The binder covers a largely hydrophobic surface of a bacterial phage tail assembly protein, formed by helices and an extended loop, with charged side chains along one edge. It is a minibinder of 84 residues that faces the target with its first and third helices. Every statement about binding here is drawn from computed structures, and nothing has been measured.

Target sequence: MKESIQEIKLSEPLQFGTERIETLTFRKAKAKDFREMPITPNVGDLLNVAAKLTAQPYSVIDMLSPKDMAEVMKILGELMGDGPETGVKL

Starting binder: SLVRKAANNLDSTKQLYQRFIRNSGFSEEGKAEGMRQIEEAVEADKAEIARLAAEGKTKAEIAKAHLKQQFELGALLKQIIADN

Backbone model:
């Protein structure tokens, strides 16, 4: 299992300006990535974290297909482990 | 309260995921079953949060359970898409 970087190939590539985005690459999460995430996040809050980890604008993440969004959610769960202890502490 | 906020978040996730299913190309039977599975999971998750609060669990323990619930609902949606 590759722990430091995860990459997904988008089932529906995205267009952002002149750039065609065919993959998303997630870097390792750091505590700063979760500072704005509430302790009970909704899906939008989690997608905002994904934008930070992939170095993509929110507008790009907002264009994900439902299938690709579900895969992003799966990757986030794997990167965050079993709970919020890897993120913002209450 | 934390319980109310978690329940509202779970309802928001339900509405979002059910909208994806409703607007899909799945069969009408696949849509009905997928929407039912999402509603059932969300109701169970809301009941779990209420139970943890009634048991006197800390805010951190409840928040951890809620975060796990959100990821598991995403996994459920992925499974529903794969099944249809």
């Amino acid at each position: 299992m590759k722990e430091s970087i995860q990459e997904i190939k988008l089932s529906e590539p995205l267009q952002f300006g002149t750039e065609r985005i065919e993959t998303l690459t997630f870097r390792k999460a750091k505590a700063k990535d979760f500072r704005e995430m509430p302790i009970t996040p909704n899906v939008g809050d989690l997608l905002n974290v994904a934008a930070k980890l992939t170095a993509q604008p929110y507008s790009v993440i907002d264009m994900l297909s439902p299938k690709d969004m579900a895969e992003v959610m799966k990757i986030l769960g794997e990167l965050m482990g079993d709970g919020p202890e890897t993120g913002v502490k209450l | 309260s934390l319980v109310r906020k978690a329940a509202n978040n779970l309802d928001s996730t339900k509405q979002l995921y059910q909208r994806f299913i409703r607007n899909s190309g799945f069969s009408e039977e696949g849509k009905a079953e997928g929407m039912r599975q999402i509603e059932e999971a969300v109701e169970a998750d809301k009941a779990e949060i209420a139970r943890l609060a009634a048991e006197g669990k800390t805010k951190a323990e409840i928040a951890k359970a809620h975060l796990k619930q959100q990821f598991e609902l995403g996994a459920l949606l992925k499974q529903i898409i794969a099944d249809n």

Each mutant carries one or more replacements in the binder and is compared with the parent sequence, the best design up to that point.

The first replacement is Q70->M, in helix 3, where the glutamine hydrogen-bonds to the backbone of target P41. It is predicted to be helpful. Methionine gives up that bond but packs against target N42, V43 and L46, while binder N9 picks up a hydrogen bond to the P41 backbone. A flexible nonpolar side chain probably suits this greasy spot better than an amide. M70 enters the parent sequence.

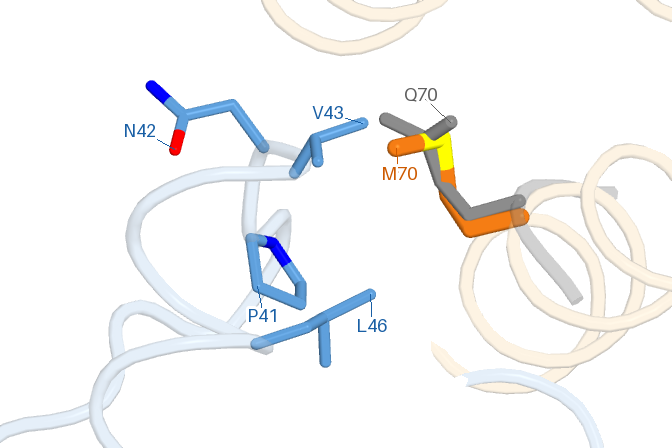
Q70->M beside target P41, N42, V43 and L46, with the old side chain gray, the new one orange and target residues blue. In every panel, a dashed line is a polar contact in that particular model; the text follows the consensus of the predictions, so the two can differ.

A63->K lengthens a helix 3 alanine that rests on target I39. The prediction is that this is very harmful: the binder has no reliable placement on the target. With the binder seated as it is, there may be no room for a long, charged side chain next to I39.

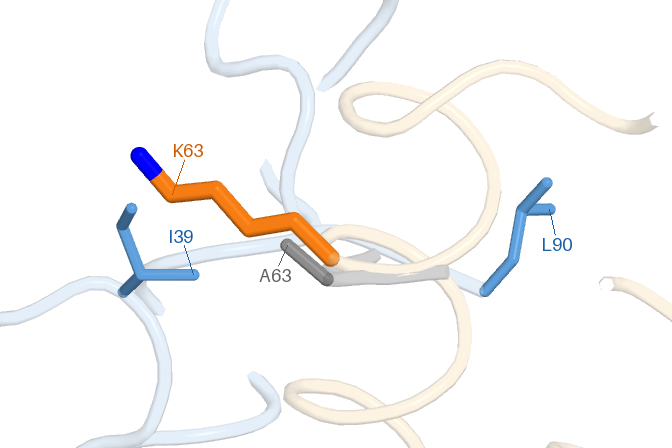
A63->K with target I39 and L90.

A63->K + K64->R pairs that lysine with a change to its neighbor, which lies against target E85. This mutant is also predicted to be very harmful, and no trustworthy complex emerges. Lysine 63 alone was enough to cause that, so we learn little about the arginine.

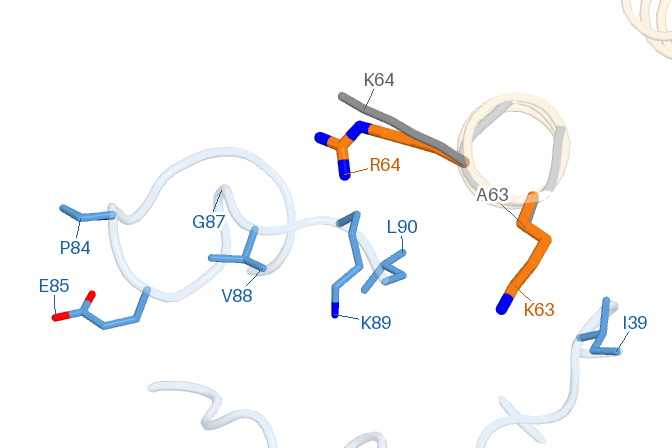
A63->K + K64->R near target I39, P84, E85 and L90.

In L67->H, the helix 3 leucine being replaced packs against target P41. The computed effect is severely harmful, leaving the binding geometry uncertain. A polar, rigid imidazole is probably a poor substitute for leucine in these nonpolar surroundings.

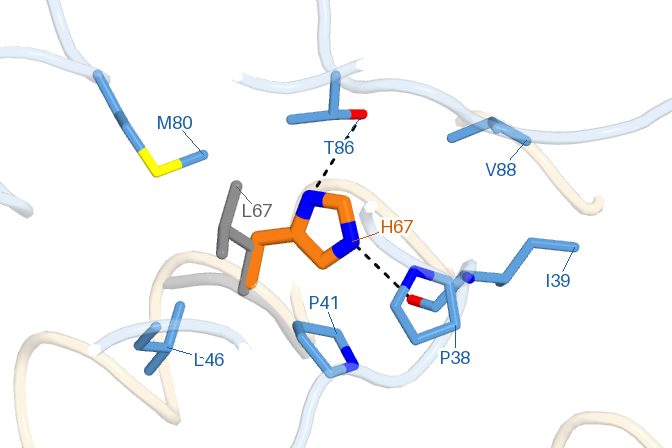
L67->H among target I39, P41, L46 and M80.

N9->Y + A63->V alters both helices. In helix 1, N9 hydrogen-bonds to the backbone of target T40 and P41 and touches N42, while A63 sits on target I39. The pair is predicted to be very harmful, with no dependable model of the complex. Lost hydrogen bonds or added bulk could be responsible, and the two replacements cannot be separated.

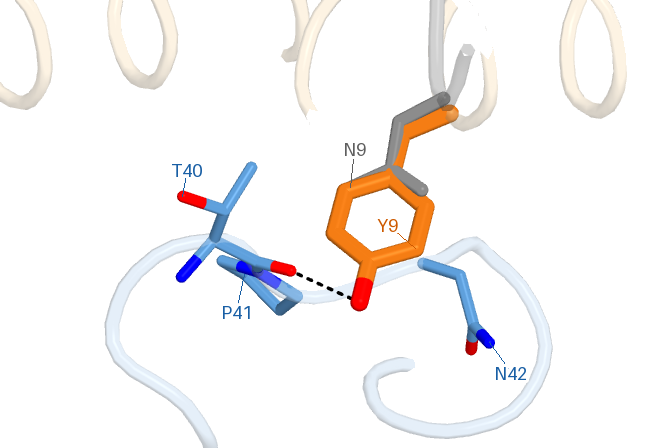
N9->Y beside target T40, P41 and N42.

F71->K + K78->Y changes two helix 3 residues. F71 nestles among target L46, L76, G77 and M80, while K78 forms a salt bridge with target E71 and lies against the like-charged K74. Modelling finds the combination highly harmful and cannot place the binder with confidence. Putting a charge into a hydrophobic pocket is the likelier cause, though neither replacement is tested alone.

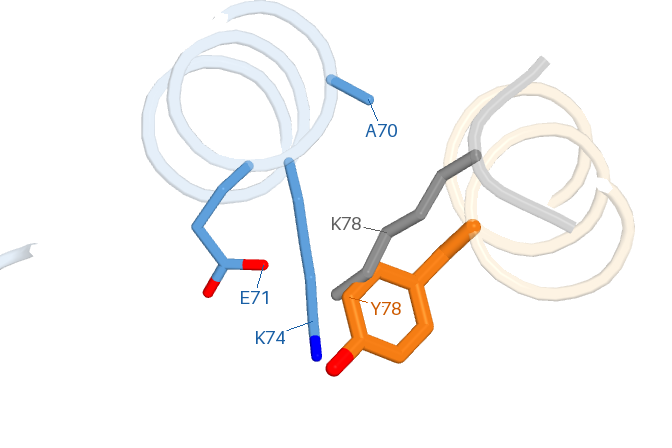
K78->Y near target A70, E71 and K74.

K64->R + K78->F replaces the lysine resting on target E85 and the one between target E71 and K74. Together they are predicted to be very helpful. The binder shifts its seat: R64 hydrogen-bonds to the backbone of target M80 and G83, and F78 packs on target P66, M69 and A70. Binder L67 now reaches target F34 and M37, while N9 loses its hydrogen bond to target T40. New nonpolar packing, backbone bonds and relief from lysine-lysine repulsion plausibly outweigh the lost salt bridge, but the credit belongs to the pair. Both replacements join the parent sequence.

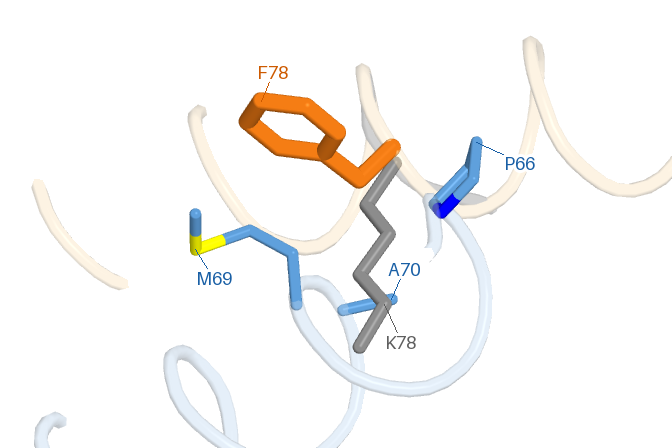
K78->F with target P66, M69 and A70, the old binder overlaid on the new pose.

R64->Q exchanges the arginine that bonds to the backbone of target M80 and G83. It is predicted to be harmless, with no real gain either. Glutamine keeps the M80 bond, and binder K68 adds one to the backbone of target G77. This suggests that donating a hydrogen bond matters more here than positive charge. The parent keeps R64.

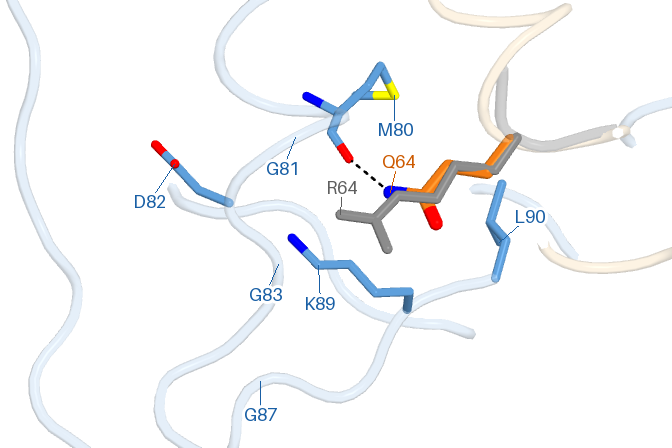
R64->Q near target M80, G81, D82 and G83.

A60->L + A75->P replaces one alanine that grazes target L90 and another that packs on target M73 and K74. The predicted result is very harmful, and the binder finds no convincing position. Proline lacks the backbone NH that a helix needs and may distort helix 3 within the interface, although the leucine could contribute too.

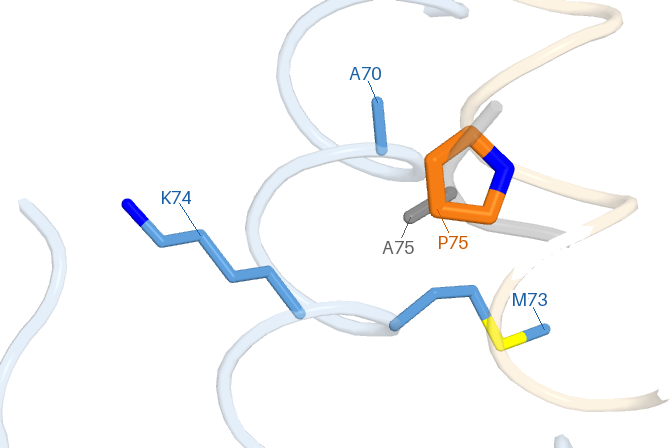
A75->P against target A70, M73 and K74.

R64->D puts an acid in place of the arginine and its bonds to target M80 and G83. This replacement is predicted to be harmful. Aspartate only brushes target T86. Unlike arginine or glutamine, it is short and cannot donate a side-chain hydrogen bond to backbone carbonyls, which probably explains the drop.

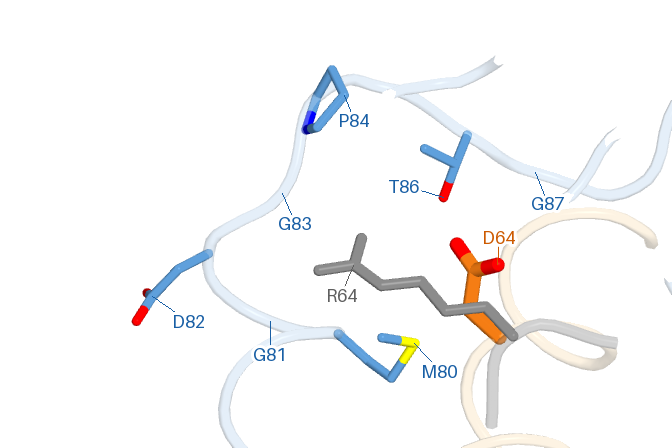
R64->D near target M80, D82, G83 and T86.

Q79->K changes a helix 3 glutamine that only skims target A70. The computed effect is neutral. Lysine makes the same glancing contact, as might be expected at the rim of an interface, and the parent sequence stands.

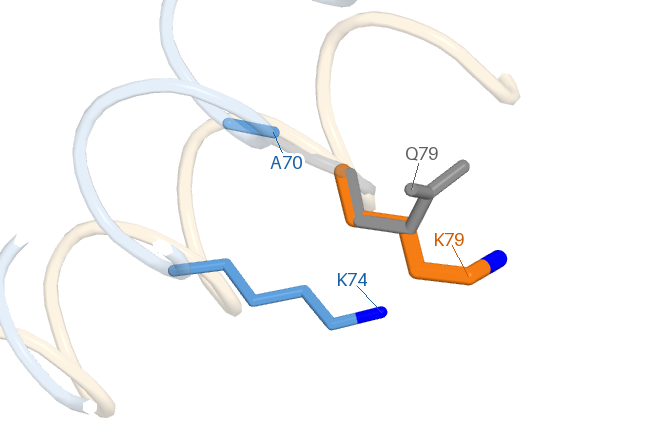
Q79->K near target A70 and K74.

With Y17->M, helix 1 loses a tyrosine that leans on target V43. The swap is predicted to be harmless, though it offers no advantage and is not kept. Methionine makes no lasting contact, so the tyrosine's packing seems to contribute little.

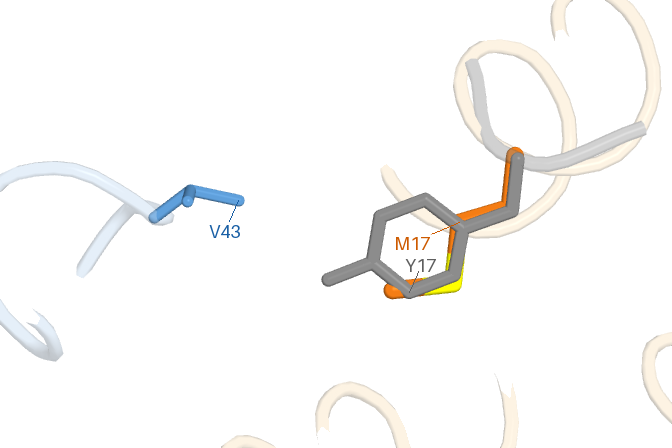
Y17->M beside target V43.

F71->L shrinks the residue that fills the pocket of target L46, V49, M73, L76, G77 and M80. Although chemically conservative, it is predicted to be very harmful. Leucine still meets L46, L76 and G77 but no longer reaches V49, M73 or M80. Being hydrophobic is apparently not enough, and the side chain must also fill the space.

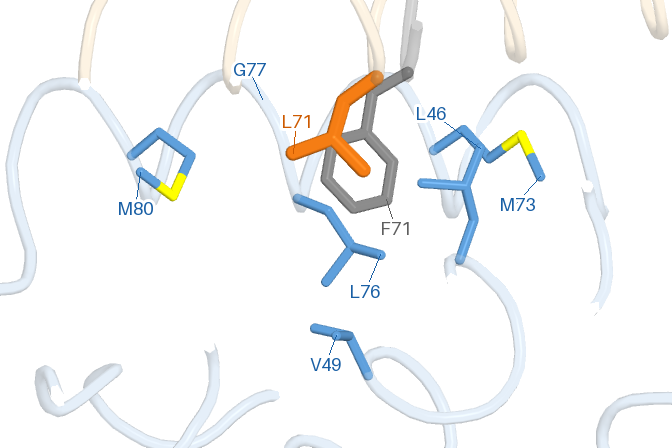
F71->L among target L46, V49, M73, L76, G77 and M80.

E61->Q + F78->K changes a helix 3 glutamate with no persistent target contact, along with the phenylalanine on target P66, M69 and A70. The prediction marks this mutant as harmful. K78 regains its salt bridge with target E71 and its uneasy closeness to K74. The binder slides toward its earlier arrangement, with N9 again bonding to target T40 and L67 leaving target F34. Since Q61 also stays clear of the target, position 78 is the probable cause, which suggests that the phenylalanine helps hold the shifted pose.

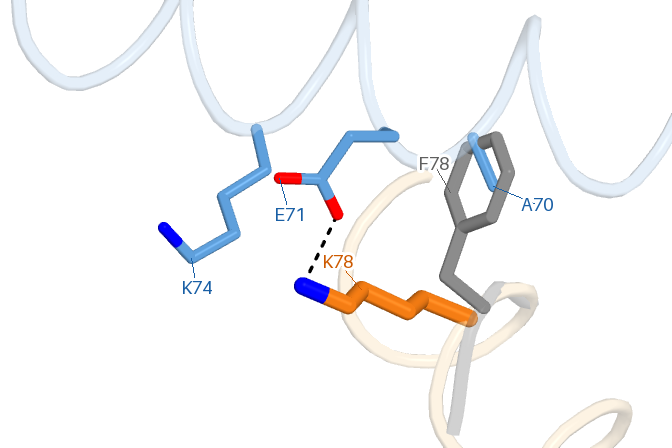
F78->K with target A70, E71 and K74, the old binder overlaid on the new pose.

L16->K alters a helix 1 leucine that touched target V43 in the starting design but has no consistent contact in the parent sequence. It is predicted to be harmless, leaving things about as they were. Lysine also stays off the target, which probably explains the indifference, and L16 remains.

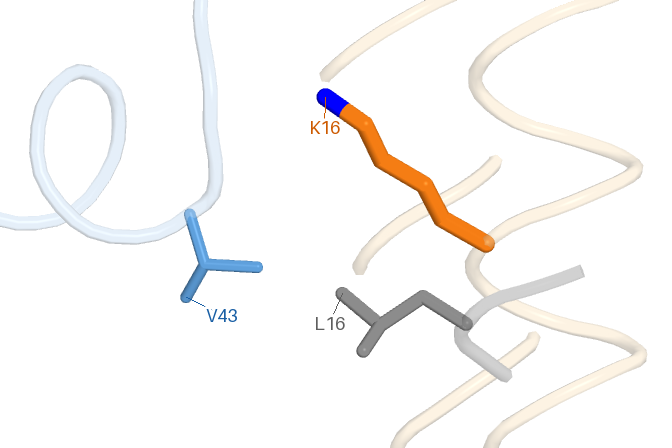
L16->K near target V43.

F71->V puts a small, branched side chain in place of the ring that touches target L46, V49, M73, L76, G77 and M80. The modelled outcome is severely harmful, with no reliable pose at all. Valine presumably leaves even more of the pocket empty than leucine does.

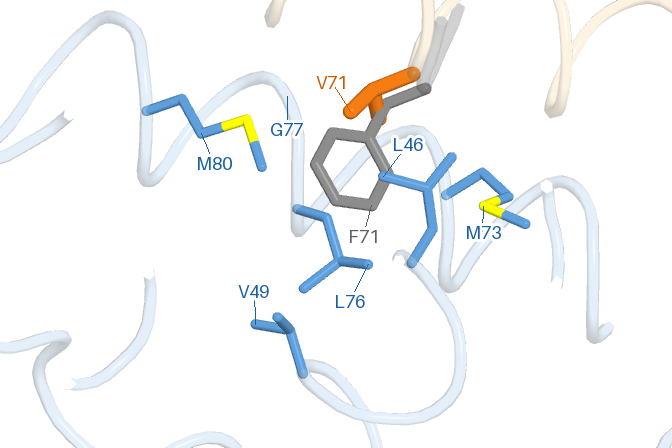
F71->V among target L46, V49, M73, L76, G77 and M80.

A63->K is now made in the current parent sequence, where the alanine touches target L90 rather than I39. Here it is predicted to be very helpful. The lysine lies along target F34 and M37 and hydrogen-bonds to the backbone of both, while binder R64 gains packing on target F34, G81 and G83. The shift that came with K64->R + K78->F probably gave the lysine room and partners it lacked before. A replacement that fails in one pose can therefore be worth retesting in another. K63 is kept.

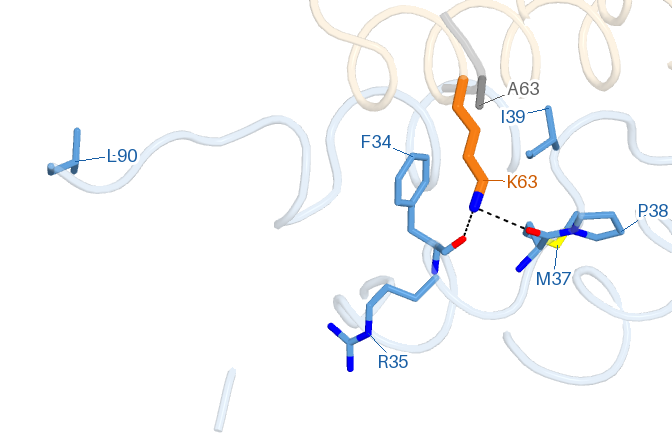
A63->K with target F34, M37, P38 and I39.

This mutant is the best design overall, carrying A63->K + K64->R + Q70->M + K78->F. Its interface is modelled with confidence, and it is predicted to bind much better than the starting binder.

Final binder: SLVRKAANNLDSTKQLYQRFIRNSGFSEEGKAEGMRQIEEAVEADKAEIARLAAEGKTKAEIKRAHLKQMFELGALLFQIIADN

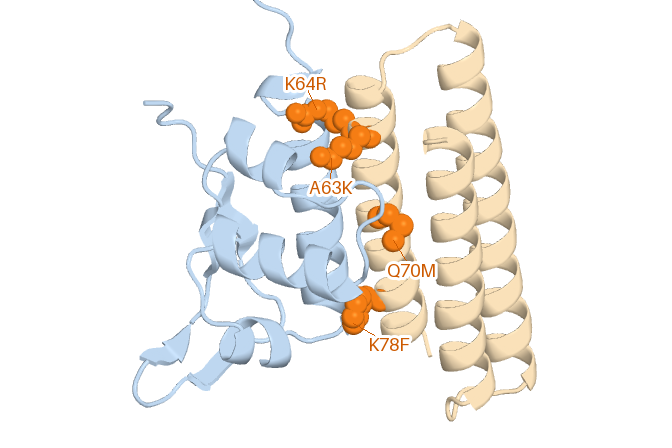
The whole final complex, with the target pale blue, the binder pale orange and the side chains that differ from the start as orange spheres.

For this target, the predictions favor a binder whose third helix presents a nonpolar stripe. Position 71 needs a large hydrophobic side chain such as phenylalanine to fill the pocket between target L46 and M80. Around it, the models prefer leucine at 67 against target F34, M37, P41 and M80, methionine at 70 against target P41 and L46, and probably phenylalanine at 78 on target P66, M69 and A70.

At one end of the stripe, long hydrogen-bond donors are favored for reaching the target's backbone: arginine or glutamine at 64, and lysine at 63, the latter only in the design that has both R64 and F78. Binder N9 holds the backbone of target P41, while positions 16, 17 and 79 tolerate the replacements tried. The predictions argue against smaller side chains at 71, histidine at 67 and aspartate at 64. On the less direct evidence of paired replacements, they also discourage lysine at 71 or 78 and proline within helix 3.